# Mutating a minibinder against a putative secreted protein from Streptomyces

The target was a putative secreted protein, or possibly one domain of it, from an unclassified Streptomyces.

Target sequence: MAFSLVAAMSLAVASCGGGGDGDSGKESTSSSPAATREDRPSSPAAQPSSEESGDAVLAEVKGGQELDLKITSAQRDAAGFVTVSGTVTNGSGNAWTAADWRGDERELRDNGGSIAGASLVDGGAKKRYLVLRDTQGRCLCTRFVGGVNPGATTDWFAQFPAPPASTKKVTFQVGSMPPAEIPLSEAQ

Starting binder sequence: EEFQEIQAYIDKNGKLWLGVGDDDSYEMYFFEIETAEEAVALYDDIIANPEKYPELDDIKSLKALR

A model of the two together, with the target as the first chain:
Amino acid sequence: MAFSLVAAMSLAVASCGGGGDGDSGKESTSSSPAATREDRPSSPAAQPSSEESGDAVLAEVKGGQELDLKITSAQRDAAGFVTVSGTVTNGSGNAWTAADWRGDERELRDNGGSIAGASLVDGGAKKRYLVLRDTQGRCLCTRFVGGVNPGATTDWFAQFPAPPASTKKVTFQVGSMPPAEIPLSEAQ
Amino acid sequence: EEFQEIQAYIDKNGKLWLGVGDDDSYEMYFFEIETAEEAVALYDDIIANPEKYPELDDIKSLKALR
């Protein structure tokens, strides 16, 4: 009894409220929706969509199938998560389905073709942070619907529980890609 | 190598939970947390002070770390 916590893992339907409206962009915590900026924070944010990814590349690793993985952001937020974002480019002549990026956890079996098997590793503390998931085992991460065509580049993200603030760098791992060391930024 | 795996869950109300359990046994204990630092601190306490958490004594993944 003493520590039996309630396993309240019911499907969180309320989560759709935040994203569904899109027009609640008052408190754009990030690259605010420059289009309606009630007070203009980000300039030309939507600005060319940064086609050439004006963002800095935190790490780039290359794997089999001519995959090129770039990590462009790894930020803590006030809600207690780290969101890692980046791109993957399929440089091969064959479609890539991300089959091995889901990982082998039984709980994640319904996340085929996703980045759900990614992890952040703090080697010094011997801790591995797994992708955040909801009560039905759905990852809070990108699913590559339809795969990635030859020559194409697709954005991705994955959310993780934030490591302690003292952890300044982690290693990102997914599938058979080489590990990528990245710094964590703090939200301010 | 033997890494402590931090498994966090978000419920329908946006609350975070630390999950502790074995995939093989399907026994999972969930501890409500407010921040990721709380999850790490709680996990560390579980490892260092097993007598405080006797319900977790049969979880194989923890035994390998203790």

All structures and outcomes described here were computed rather than measured, and remain plausible but untested predictions.

## The binder's first strand and the start of its helix

For the first design, binder mutation Q4E, the prediction was that binding went up. Q4, in the first strand, had made backbone hydrogen bonds with target K126 and R128, and had also packed against and hydrogen-bonded to target K127. Glutamate kept the backbone pairing and formed a salt bridge with K127 as the binder shifted position. The two side chains are nearly the same size, so the gain probably came from placing a negative charge beside the lysine. This design became the baseline.

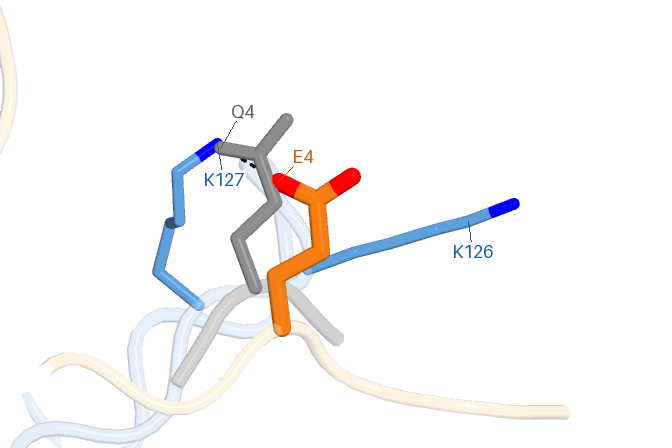
Q4E near target K126 and K127, with the old binder laid onto the new pose, the old side chain gray, the new one orange and target residues blue. Here and below, any dashes link polar atoms that lie close in one sampled model; a bond that most other predictions lack is treated as absent in the text.

With E4Y+Q7T+Y29K, the binder was predicted to hold the target less firmly than the baseline did. Y4 preserved the backbone pairing but gave up the salt bridge to target K127. Binder position 7 moved from target L130 to R133, while position 29 had no steady contact before or after. Losing the charge at position 4 was a plausible cost, even though binder E5 gained a salt bridge to target R128, but the effects could not be separated. The mutations were dropped.

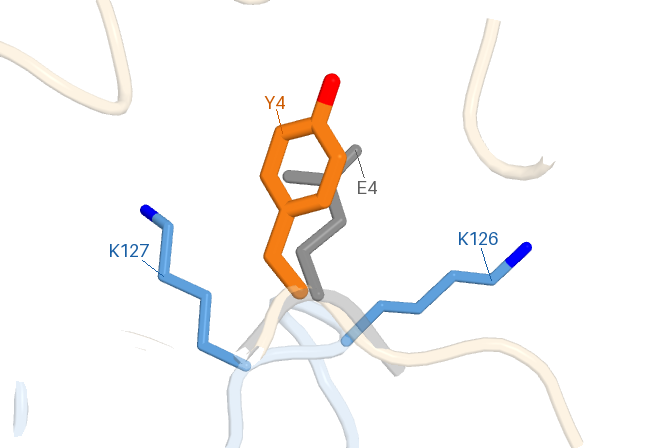
Binder mutation E4Y beside target K126 and K127.

E37D improved modelled affinity over the baseline. In the binder's helix, E37 had made a backbone hydrogen bond with target G80; aspartate kept it and also packed against that glycine. Binder T35 and V40 gained contacts with target A79 and K127, respectively. The shorter side chain may have let the helix settle closer without any change in charge. E37D joined Q4E in the baseline.

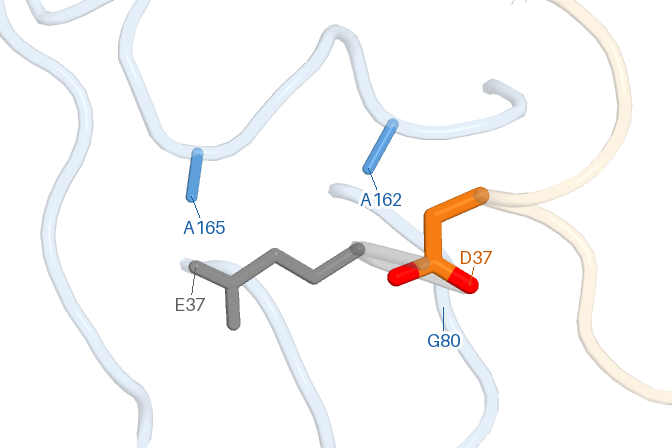
Binder mutation E37D with target G80, A162 and A165.

Per the model, A8Y+I10L+E32V probably lowered affinity sharply. Binder A8 had rested against target P161, and I10 against target D134 and L140, with both making backbone hydrogen bonds to the target. Binder E32 had no steady partner. The mutant could not be placed reliably, so its contacts were unknown. Tyrosine may have been too bulky for the alanine's site, although either accompanying mutation could have contributed. The baseline stood.

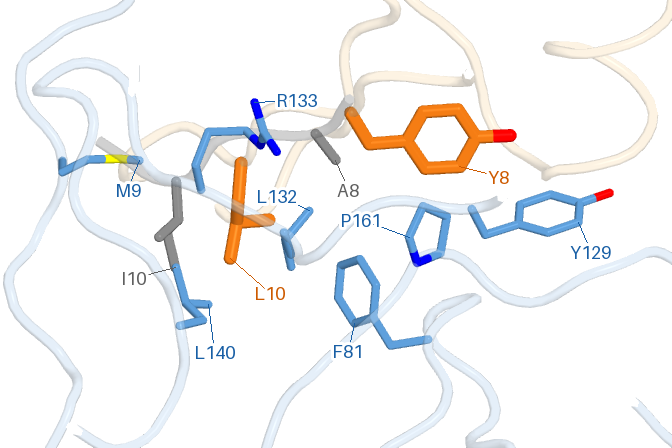
Binder mutations A8Y and I10L among target residues including F81, R133, L140 and P161.

The call for F3W+W17M+D37M was that predicted binding fell steeply. Binder W3 covered the same patch as the phenylalanine had: target V121, G123, K126 and K127. M17 only grazed target T135, where W17 had lacked any steady contact. M37 lost the backbone hydrogen bond to target G80 and merely brushed G80 and A162. Binder E4 traded packing on target K127 for a salt bridge, and E5 gained one to target R128. A loosened helix may have outweighed these gains, but no mutation was isolated, and none was kept.

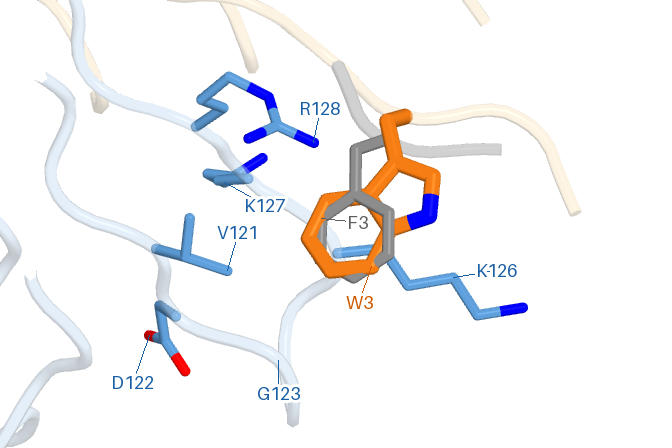
Binder mutation F3W with target V121, G123, K126, K127 and their neighbors.

## The helix at target K127 and the binder's other strands

With D44N, the binder held the target far less firmly in the model. D44, in the helix, had formed a salt bridge with target K127, whereas asparagine offered only a hydrogen bond. The pose shifted, binder E4 and I6 lost their packing against K127, and binder T35 left target A79. Because the amide has nearly the shape of the acid, this single mutation suggested that the charge itself helped anchor the interface. D44 was retained.

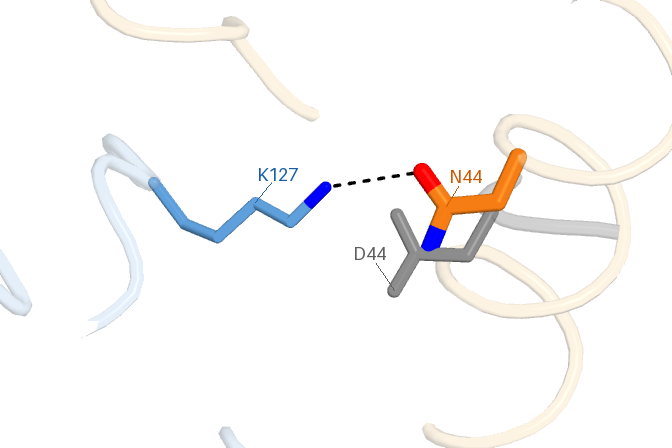
Binder mutation D44N beside target K127.

L16K+W17R+E32S left computed affinity greatly diminished relative to the baseline. Of these binder residues, only L16 in the second strand had steadily touched the target, at F81. No dependable arrangement emerged for the mutant complex. Replacing leucine with a charged lysine could have spoiled a hydrophobic contact, but the design did not distinguish this from effects at positions 17 and 32. It was set aside.

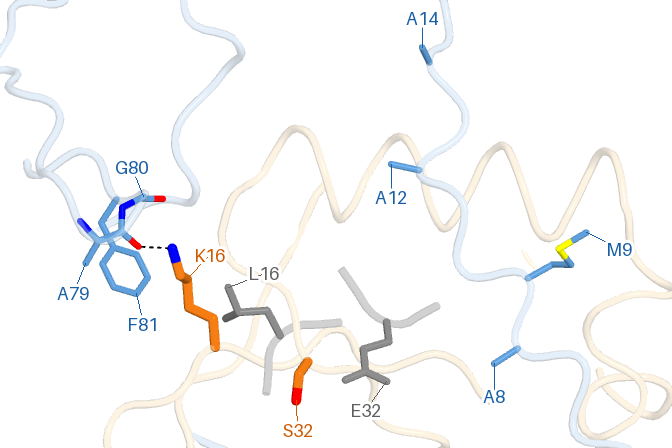
Binder mutations L16K and E32S with target residues including M9, A12, G80 and F81.

According to the model, K15N probably caused a large drop in affinity. K15, also in the binder's second strand, had made no lasting contact with the target, and the asparagine variant had no well-defined bound position. The contacts did not explain this result, and lysine stayed.

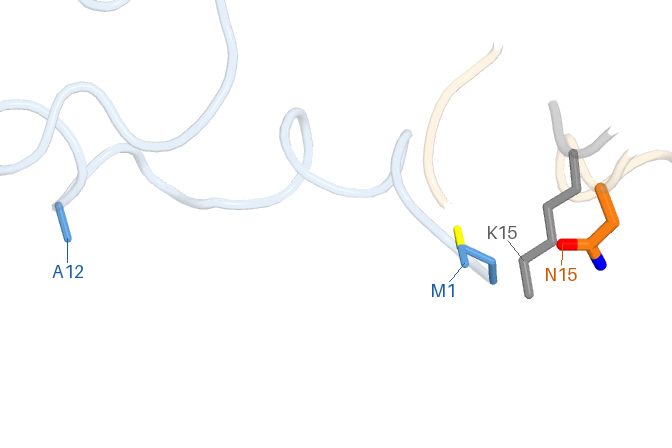
Binder mutation K15N with target M1 and A12.

For F3I+I33R+D44L, the prediction was that binding went far down. Binder F3 had lain across the target patch around V121, D44 had paired with target K127, and I33 had no steady partner. Where the mutant sat was uncertain. Leucine cannot form a salt bridge, so the loss agreed with the D44N result, although removing the aromatic ring or adding arginine might also have mattered. The baseline was unchanged.

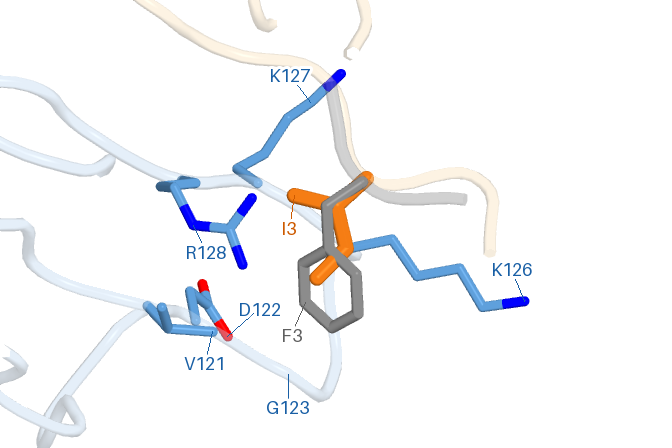
Binder mutation F3I near target V121, G123, K126 and K127.

With E32S alone, the binder was expected to hold the target much less firmly. Neither glutamate nor serine at this third-strand position touched the target steadily. Binder V40 lost its packing against target K127, but that hardly explained so large an effect. The result did suggest that the earlier loss with L16K+W17R+E32S need not have come from L16K. E32 remained.

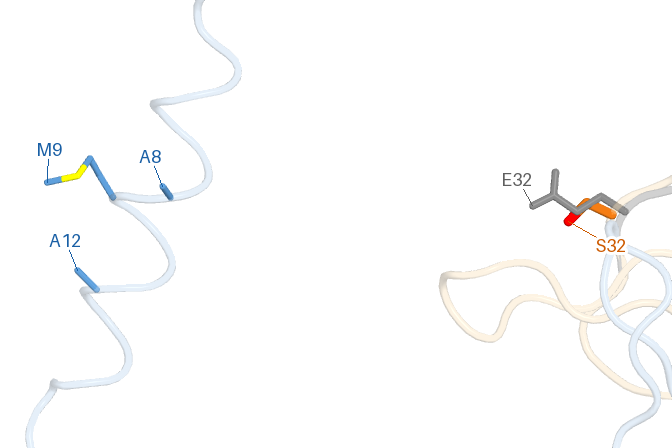
Binder mutation E32S with target A8, M9 and A12.

## The binder's sheet and the contacts flanking it

Q7S+A8I+D57E improved predicted affinity over the baseline. Binder I8 kept alanine's backbone hydrogen bond to target R133 and its contact with P161, and also reached target F81. S7 lay against target L130 as glutamine had, and position 57 still had no steady contact. As the pose shifted, binder E4 and E5 gained salt bridges to target K127 and R128, respectively, and binder I6 exchanged target K127 for P161. Binder Y9 lost a hydrogen bond to target E107, and I10 lost its packing on target D134.

Isoleucine, which is hydrophobic and well suited to strands, plausibly filled space that alanine had left open and tyrosine might have overfilled. Neither replacement was tested alone, however. All three mutations entered the baseline.

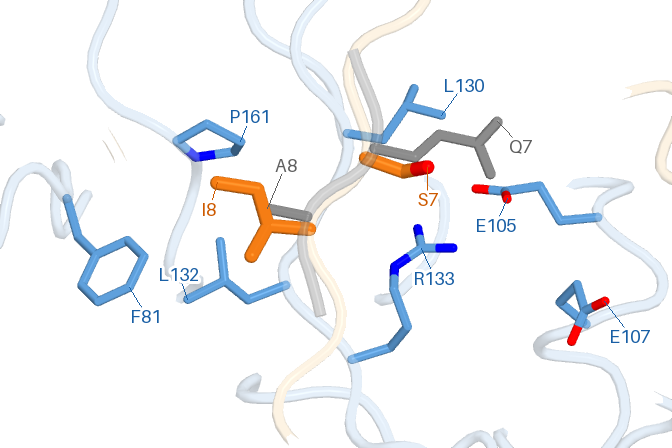
Binder mutations A8I and Q7S among target residues including F81, L130, R133 and P161.

Per the model, I10Y+D23E+F31V probably lowered affinity. In a shifted pose, binder Y10 kept its backbone hydrogen bonds and added packing against target R133 and D134. Binder D23 had hydrogen-bonded to the backbone of target R106 and E107; E23 lost those bonds and lay near the negative charge of target E105 as well as that of E107. V31 lost the contact F31 had made with target A2. Poorer loop bonding and added repulsion may have contributed to the decline. The design was not kept.

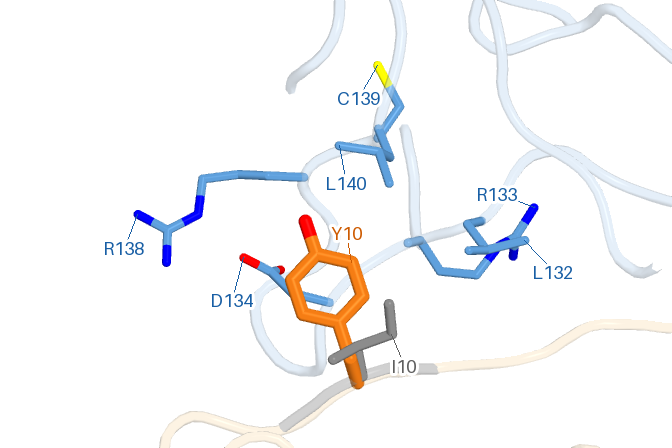
Binder mutation I10Y with target L132, R133, D134, L140 and nearby residues.

The call for F3S+I6V+A36S was a large fall in predicted binding. All three binder residues had supplied nonpolar packing: F3 around target V121, I6 against target Y129 and P161, and A36 against target G80 and F81. The mutant gave no trustworthy bound structure. Each replacement was smaller or more polar, suggesting a loss of hydrophobic contact, though their shares were unknown. The baseline stood.

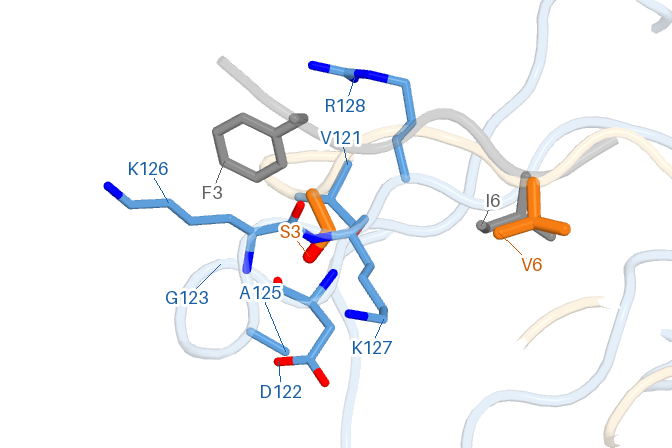
Binder mutations F3S and I6V, laid onto the earlier design's pose, near target V121, G123, K126, K127 and R128.

With E5I+A36E+E55A, the modelled binder held the target far less firmly. Binder E5 had packed against target R128 and L130 and formed a salt bridge with the arginine. A36 had sat against target G80 and F81, while E55 had only skimmed target A2. The new contacts could not be resolved. Isoleucine cannot pair charges, and glutamate may have crowded the alanine's site, so either was a possible cause. These mutations were discarded.

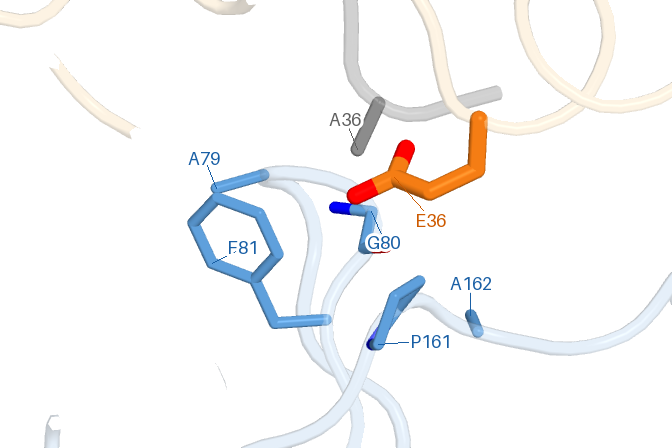
Binder mutation A36E with target A79, G80, F81, P161 and A162.

W17F roughly retained the baseline's predicted affinity. Binder W17 had packed against the target's F3, a contact that the smaller ring did not sustain, while binder I10 gained packing against target L132. The tryptophan contact was perhaps dispensable, or the two changes offset each other. The baseline kept W17.

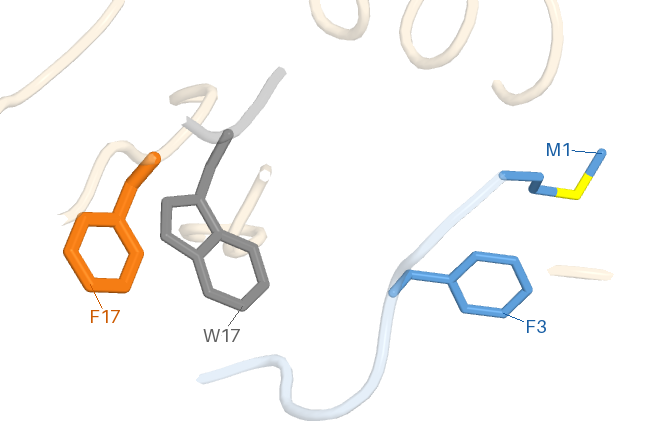
Binder mutation W17F beside target M1 and F3.

## The whole interface

The best design carried Q4E+Q7S+A8I+E37D+D57E. It was predicted to bind far better than the starting binder, and its interface was modelled with confidence.

Final binder sequence: EEFEEISIYIDKNGKLWLGVGDDDSYEMYFFEIETADEAVALYDDIIANPEKYPELEDIKSLKALR

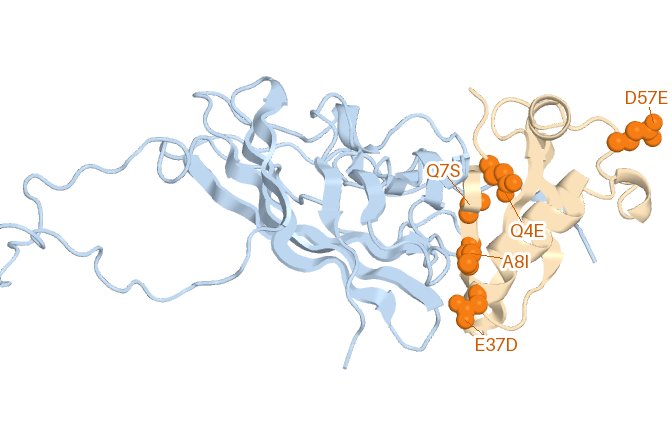
The final complex, with the target pale blue, the binder pale orange and side chains that differ from the start as orange spheres.

The predictions favored a binder whose first strand paired with the target backbone between K126 and T135, through binder positions 4, 6, 8 and 10. They also favored acidic side chains at binder positions 4 and 44, facing target K127, and the short aspartate at 37, beside target G80. Single mutations supported each of these side-chain choices.

Evidence for the rest came from combined mutations and was less direct. It favored binder E5 opposite target R128, phenylalanine at 3 over target V121, and aliphatic side chains at 6, 8 and 16 against the surface formed by target F81, Y129 and P161. A small alanine suited binder position 36, and aspartate at 23 suited the backbone of target R106 and E107.

The predictions argued against neutralizing binder D44 and, more tentatively, against polar replacements in the hydrophobic contacts, a bulky ring at 8, or longer side chains at 23, 36 and 37. They also favored keeping binder K15 and E32, where single mutations were very costly even though neither residue steadily touched the target.